# Substitutions in an antibody Fv against a bacterial protein

The target was a bacterial gamma-butyrobetaine hydroxylase-like N-terminal domain-containing protein.

Target sequence: MTATTPWPTELRLAKDRRTLTVSFEGGESHVLSAEYLRVTSPSAEVQGHSPAERKTVPGKSAVQILAVEPVGNYAVRLSFDDMHSSGIYGWDYLAKLGRERDRIWGEYLAELEAKGLSREPRR

Starting Fv, numbered sequentially along each chain: VH: QLQLQESGPGLVKPSETLTLTCTVSGGSISGSEYRWVWIRQPPGKGLEWIGHIYYKGFAIYNPSLKSRVTVSVDTSKNQFSLKLNSVAATDTALYYCARYNWLFGDDPSVIWGQGTLVTVSS VL: QSALTQPASVSGSPGQSITISCTGTSSGVLKKSYVSWYQQHPGKAPELMIYKDSKRPSGVSDRFSGSKSGNTASLTISGLQAEDEADYYCSSSHLFRPSVFGGGTKLTVL

This is the structural model for those sequences.
Amino acid sequence: MTATTPWPTELRLAKDRRTLTVSFEGGESHVLSAEYLRVTSPSAEVQGHSPAERKTVPGKSAVQILAVEPVGNYAVRLSFDDMHSSGIYGWDYLAKLGRERDRIWGEYLAELEAKGLSREPRR
Amino acid sequence: QLQLQESGPGLVKPSETLTLTCTVSGGSISGSEYRWVWIRQPPGKGLEWIGHIYYKGFAIYNPSLKSRVTVSVDTSKNQFSLKLNSVAATDTALYYCARYNWLFGDDPSVIWGQGTLVTVSS
Amino acid sequence: QSALTQPASVSGSPGQSITISCTGTSSGVLKKSYVSWYQQHPGKAPELMIYKDSKRPSGVSDRFSGSKSGNTASLTISGLQAEDEADYYCSSSHLFRPSVFGGGTKLTVL
């Protein structure tokens, strides 16, 4: 991600709490699902200490965002209804998630399949 | 109904500190989706944005006022406040507090207080 | 001077359309941000008329429209009525940076 990531102009949480729209100066805009944000959380619980420790998080297709809280002027903390609230999403990371959505999501789906895991929550 | 009401002195002497309080009723100040804003308008002149804050956090100020201004929140009293140091005649204005929904739901709203006139005079 | 420039005054006759301009003093300022428009009658708090450049809040007449091209935003009032006589302010709203109001425009209905 380059140093040219613009400032956000809008963060909008949908009424059903399942999508966050992130718009940037210059008109770049991304609609990011709560599931996508949850499974790509930048928290250590998901990313670990190295790429090899990154976890494939299953069962989040129904997750909702409960809160969007500013962290200084550089990020937001997202809190989810599965009690995950340790992810701090910087503007560069949100832009990356939007710009590379198809690649990142495709890799996630392939990881689920390879591990015999599902997006669907269990009872 | 949510209502905002400014309170404070109507008259302040030059070089003193102006303190205004905005009391929120019919709703809670403790929402991460809201920004709590101070705006002023000198008599016969335009609007000037002073600063804003969310209830747990970080305040942003007008650069021309930043050295003299503080905005704070008291969640136990459901209030937020403006403190403006070293006032001068040019600080005479109608002061408004406002609530701004920064997350922009279906229809973003701005709710204004009634305004309170502050005169700076000897 | 404000970072957003508006004409000091405009006038029109009932039934006409008028346009109020708002231009960033620095090139590109308004290209990068959303513009809001506020109407203020004497003795009253401002009311939001347009947000996100061109959207109207619930309850605002469709006679009010907003647009933005490059570094200039415009508020257009069609079918001008006596009660439209007021002061109008553009604003550049920012989430994590200072916001600003334009200097204001007095609309007179003749």

Binding was never measured, and every structure and outcome described here is a computational prediction.

## The VH loops near target Val68

The first variant changed VH serine 32 to isoleucine. The serine had hydrogen-bonded to the backbone of target Val68 and rested against Glu69. Predicted affinity decreased. VH Ile32 touched target Ala67 instead, while VH Trp102 lost contact with target Pro70 and VL Phe96 with target Asn73. The serine's hydrogen bond may have helped to position the wider interface.

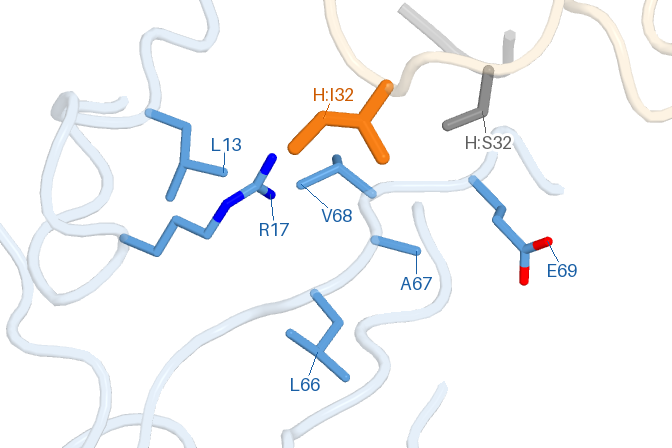
VH serine 32 to isoleucine near target Ala67, Val68 and Glu69, with the old side chain gray, the new one orange and target residues blue. Throughout, dashed lines are the polar contacts of just the one model drawn; some don't hold up in repeat predictions, and the text doesn't count them.

Again from the starting sequence, VH leucine 103, which lay against target Leu11 and Val68, was changed to tyrosine. This variant ranked far lower, and the model could not place it reliably on the target. A large ring with a polar hydroxyl probably fitted this aliphatic patch poorly.

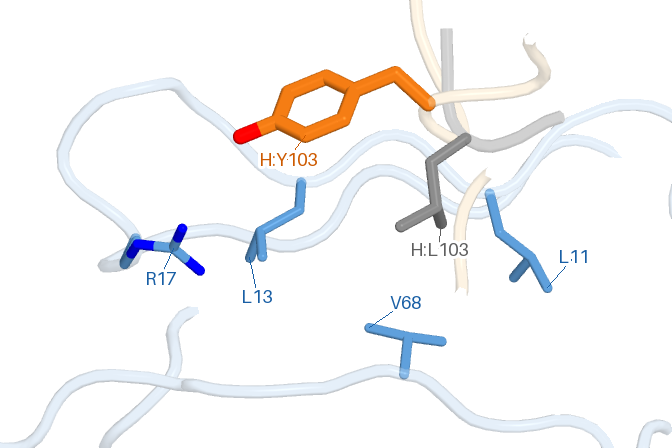
VH leucine 103 to tyrosine beside target Leu11, Leu13 and Val68.

## The VL loops and the target's N-terminal segment

One variant combined VH asparagine 101 to threonine with VL tyrosine 34 to valine. The asparagine had no consistent target contact, whereas the tyrosine touched target Thr9. The pair was predicted to stabilize the complex and was kept in the parent sequence, the basis for subsequent variants. Neither new residue engaged the target steadily, so the contacts did not explain the gain, and neither substitution could be credited alone.

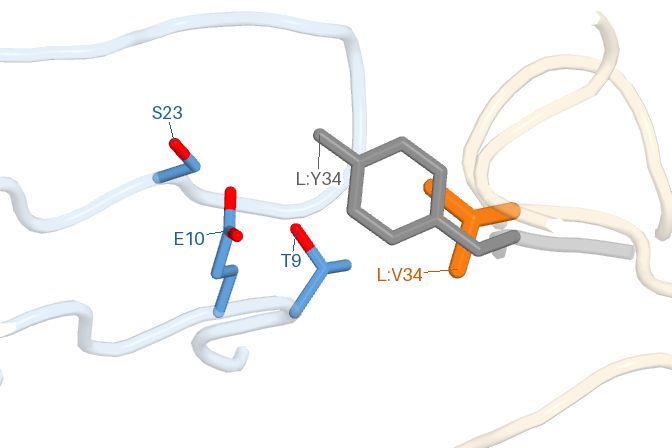
VL tyrosine 34 to valine near target Thr9, Glu10 and Ser23.

VL phenylalanine 96, nestled among target Trp7, Pro8, Pro70, Asn73 and Trp91, was then changed to valine. By the model, the variant was less likely to bind. Valine kept these partners except Pro70, suggesting that the ring's reach mattered. Elsewhere, VL His94 gained contact with target Trp7 and a hydrogen bond to the Pro8 backbone, but VH Lys56 came close to target Arg77, a potentially repulsive pairing.

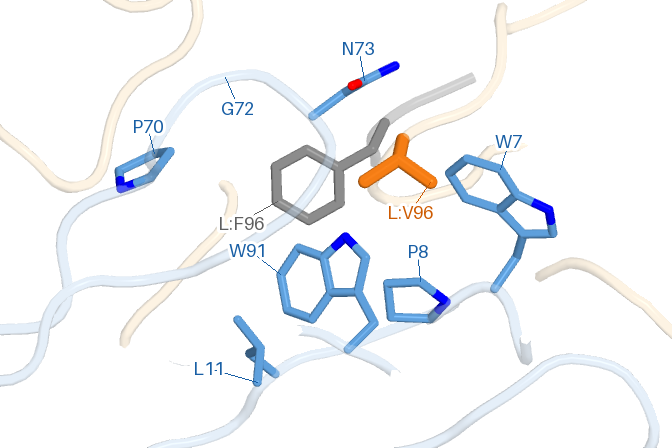
VL phenylalanine 96 to valine among target Trp7, Pro8, Pro70, Asn73 and Trp91.

## CDR-H3 and the target strand around Leu11

VH leucine 103 to tryptophan was paired with VL lysine 32 to tyrosine. The leucine contacted target Leu11, Leu13 and Val68, while the lysine touched target Glu25 and shared a main-chain hydrogen bond with Gly26. Predicted affinity fell sharply, and no dependable binding geometry emerged. Crowding at VH position 103 would agree with the earlier tyrosine result, although the VL substitution may also have contributed.

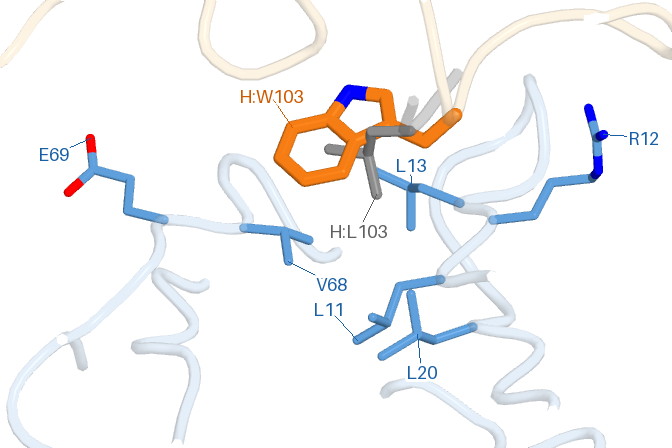
VH leucine 103 to tryptophan near target Leu11, Leu13, Leu20 and Val68.

VH glycine 105, which only grazed target Arg12 and Leu13, was changed to serine. The variant ranked higher and became the parent sequence. Serine brushed the same residues and also target Lys15. Such faint contacts explained little, but replacing a flexible glycine may have steadied the loop.

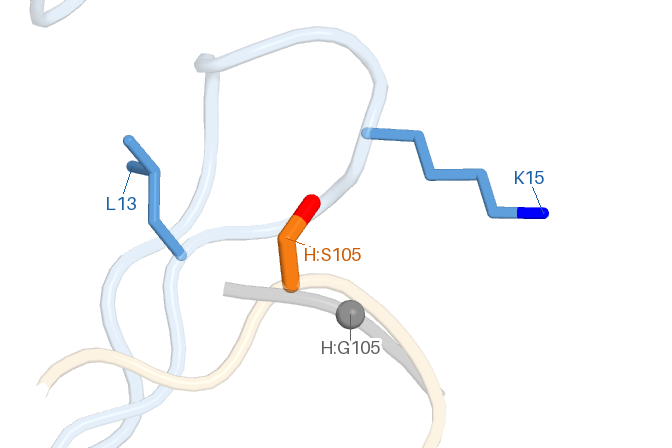
VH glycine 105 to serine beside target Leu13 and Lys15.

The next variant carried VH tryptophan 102 to leucine and VL tyrosine 51 to asparagine. The tryptophan covered target Leu11, Val68 and Pro70; the tyrosine, a framework residue, made no lasting target contact. Together they were predicted to destabilize the complex severely, and the Fv's placement became uncertain. Loss of the broad indole surface was a plausible cause, though inseparable from the framework change.

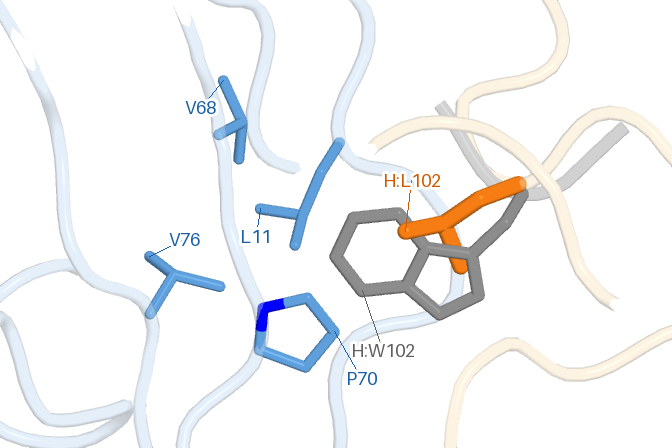
VH tryptophan 102 to leucine near target Leu11, Val68, Pro70 and Val76.

VH leucine 103, still touching target Leu11, Leu13 and Val68, was changed to isoleucine. Predicted affinity was essentially unchanged, and leucine was retained. Isoleucine reached target Leu11 and Val68 but not Leu13. An aliphatic side chain of the same size apparently suited the site better than aromatic rings did.

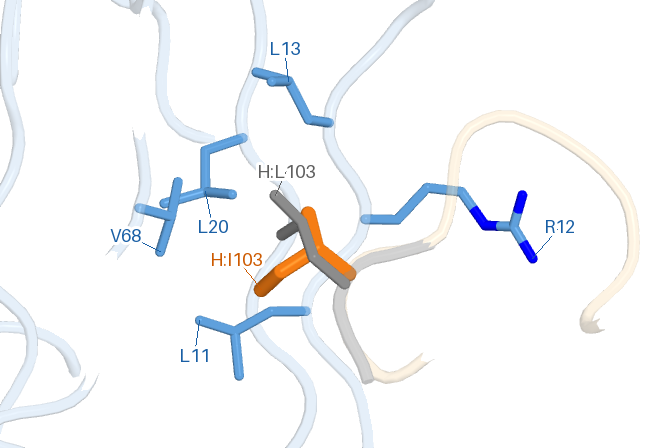
VH leucine 103 to isoleucine beside target Leu11, Leu13 and Val68.

VH phenylalanine 104 was changed to valine. The phenylalanine lay against target Glu10 and Arg12, and its main chain hydrogen-bonded to those of Leu11 and Leu13. Predicted affinity increased, and the substitution joined the parent sequence. Valine preserved all these interactions, so the contacts did not account for the difference. Its preference for extended conformations may have favored pairing with the target strand.

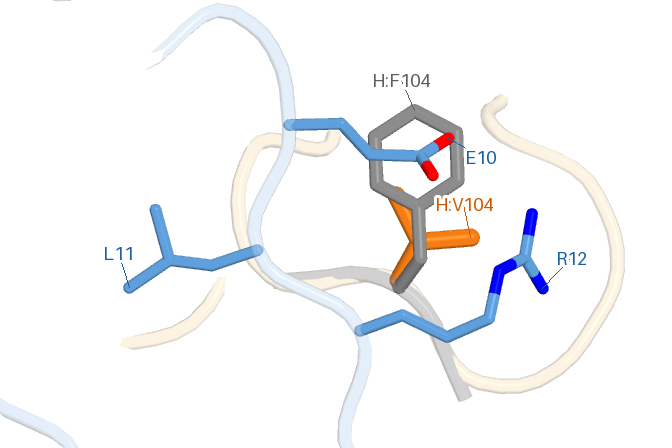
VH phenylalanine 104 to valine alongside target Glu10, Leu11 and Arg12.

## The CDR3 loops and CDR-H2

VL leucine 95, which sat against target Thr9 and Glu10, was changed to tryptophan. The variant ranked lower. Tryptophan only skimmed target Thr9, and neighboring VL Phe96 lost target Pro70. The bulkier side chain probably could not occupy the leucine's place and disturbed the loop.

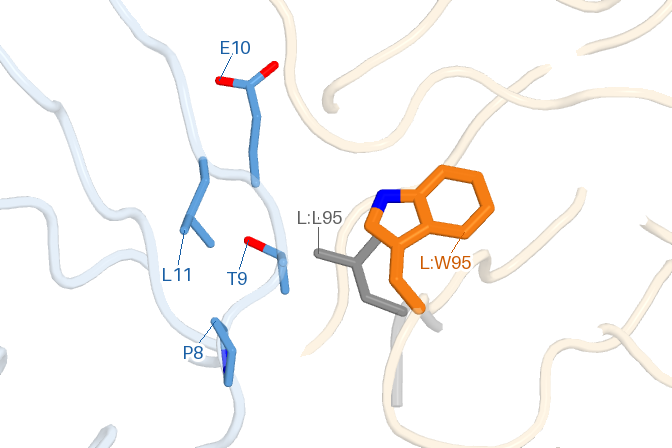
VL leucine 95 to tryptophan near target Pro8, Thr9 and Glu10.

VH leucine 103 to isoleucine was tried again, now beside VH Val104, with the leucine contacting target Leu11, Leu13 and Val68 as before. The ranking hardly moved, and the parent sequence stood. Isoleucine again missed target Leu13, and VH Val104 lost target Glu10. Neither contact seemed decisive while the rest of the hydrophobic patch stayed covered.

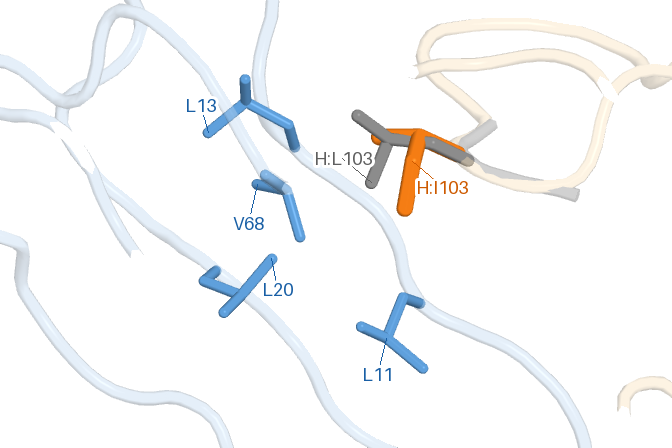
VH leucine 103 to isoleucine among target Leu11, Leu13, Leu20 and Val68.

VH tyrosine 54 to phenylalanine was combined with VH tryptophan 102 to leucine. Both original residues touched target Pro70, and the tryptophan also reached Leu11, Val68 and Val76. The model judged this variant far less likely to bind. VH Phe54 kept its contact, but VH Leu102 scarcely reached target Leu11, which VL Phe96 now touched. Backbone hydrogen bonds disappeared between VH Val104 and target Leu11 and Leu13, and between VH Ser105 and target Arg12. This suggested that tryptophan held the loop against the strand, although its replacement was never tested alone.

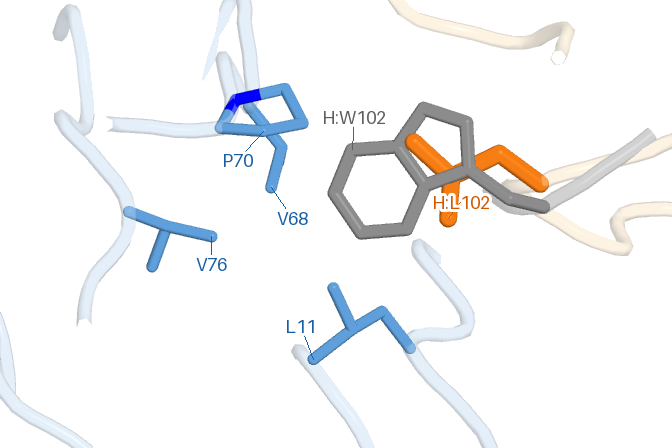
VH tryptophan 102 to leucine beside target Leu11, Val68, Pro70 and Val76.

VL arginine 97, which leaned on target Trp7 and formed a salt bridge with Glu25, was changed to tryptophan. A large decrease in predicted affinity followed, with no trustworthy arrangement of the complex. The neutral ring could not replace the charge pairing, and its bulk may have added to the cost.

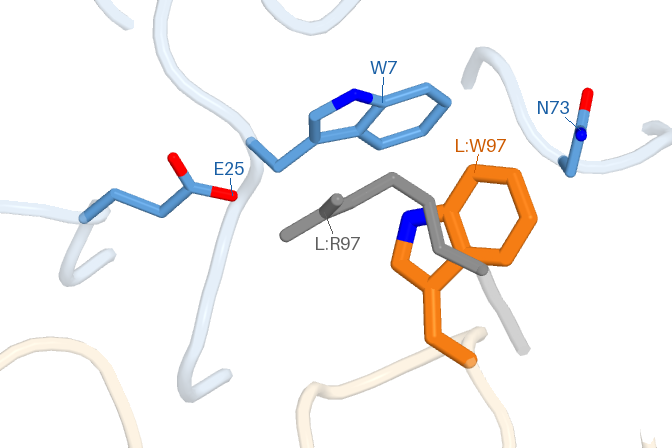
VL arginine 97 to tryptophan near target Trp7, Glu25 and Asn73.

VH phenylalanine 58 to asparagine was accompanied by VH proline 108 to tyrosine. The phenylalanine rested on target Gly72 and Asn73, while the proline had no regular target partner. The variant ranked about level with the parent sequence and was not carried forward. VH Asn58 touched only target Gly72, VH Tyr108 found no steady contact, and VH Ser105 lost its backbone hydrogen bond to target Arg12. These losses were presumably minor or offset elsewhere.

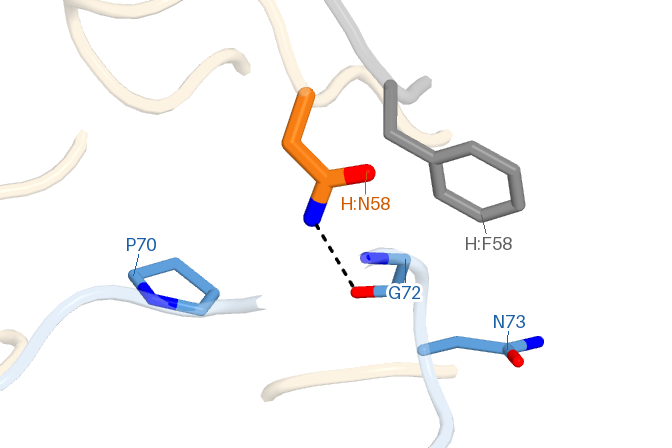
VH phenylalanine 58 to asparagine beside target Pro70, Gly72 and Asn73.

## The interface as a whole

The best design ranked far higher than the starting Fv, and its interface was predicted with confidence. It carried VH asparagine 101 to threonine, VH phenylalanine 104 to valine, VH glycine 105 to serine and VL tyrosine 34 to valine.

Final sequence: VH: QLQLQESGPGLVKPSETLTLTCTVSGGSISGSEYRWVWIRQPPGKGLEWIGHIYYKGFAIYNPSLKSRVTVSVDTSKNQFSLKLNSVAATDTALYYCARYTWLVSDDPSVIWGQGTLVTVSS VL: QSALTQPASVSGSPGQSITISCTGTSSGVLKKSVVSWYQQHPGKAPELMIYKDSKRPSGVSDRFSGSKSGNTASLTISGLQAEDEADYYCSSSHLFRPSVFGGGTKLTVL

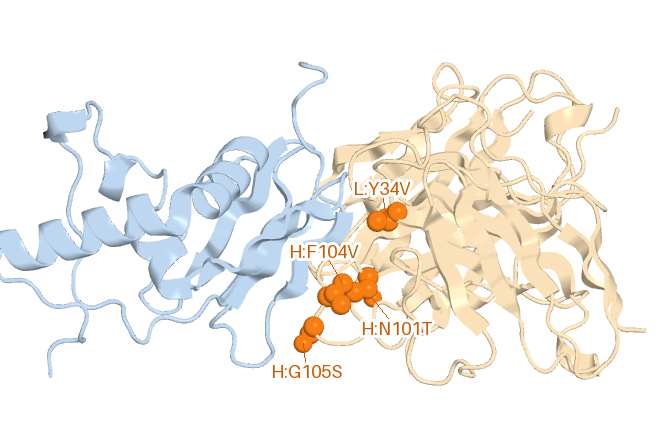
The final complex, with the target pale blue, the binder pale orange and side chains that differ from the start as orange spheres.

The predictions favored a binder whose CDR-H3 covered the target's hydrophobic patch at Leu11, Leu13, Val68 and Pro70 while pairing with the backbone of Leu11 and Leu13. This appeared to call for tryptophan at VH 102 and leucine or isoleucine at VH 103, with valine preferred to phenylalanine at VH 104 and serine to glycine at VH 105. Support came from VL Leu95 against target Thr9 and Glu10, the VL Phe96 ring among target Trp7, Pro70 and Trp91, and positively charged VL Arg97 opposite target Glu25.

By the same predictions, a design should avoid aromatic bulk at VH 103, tryptophan at VL 95 or VL 97, isoleucine in place of the small polar VH Ser32, and smaller aliphatic replacements for VL Phe96 and probably VH Trp102.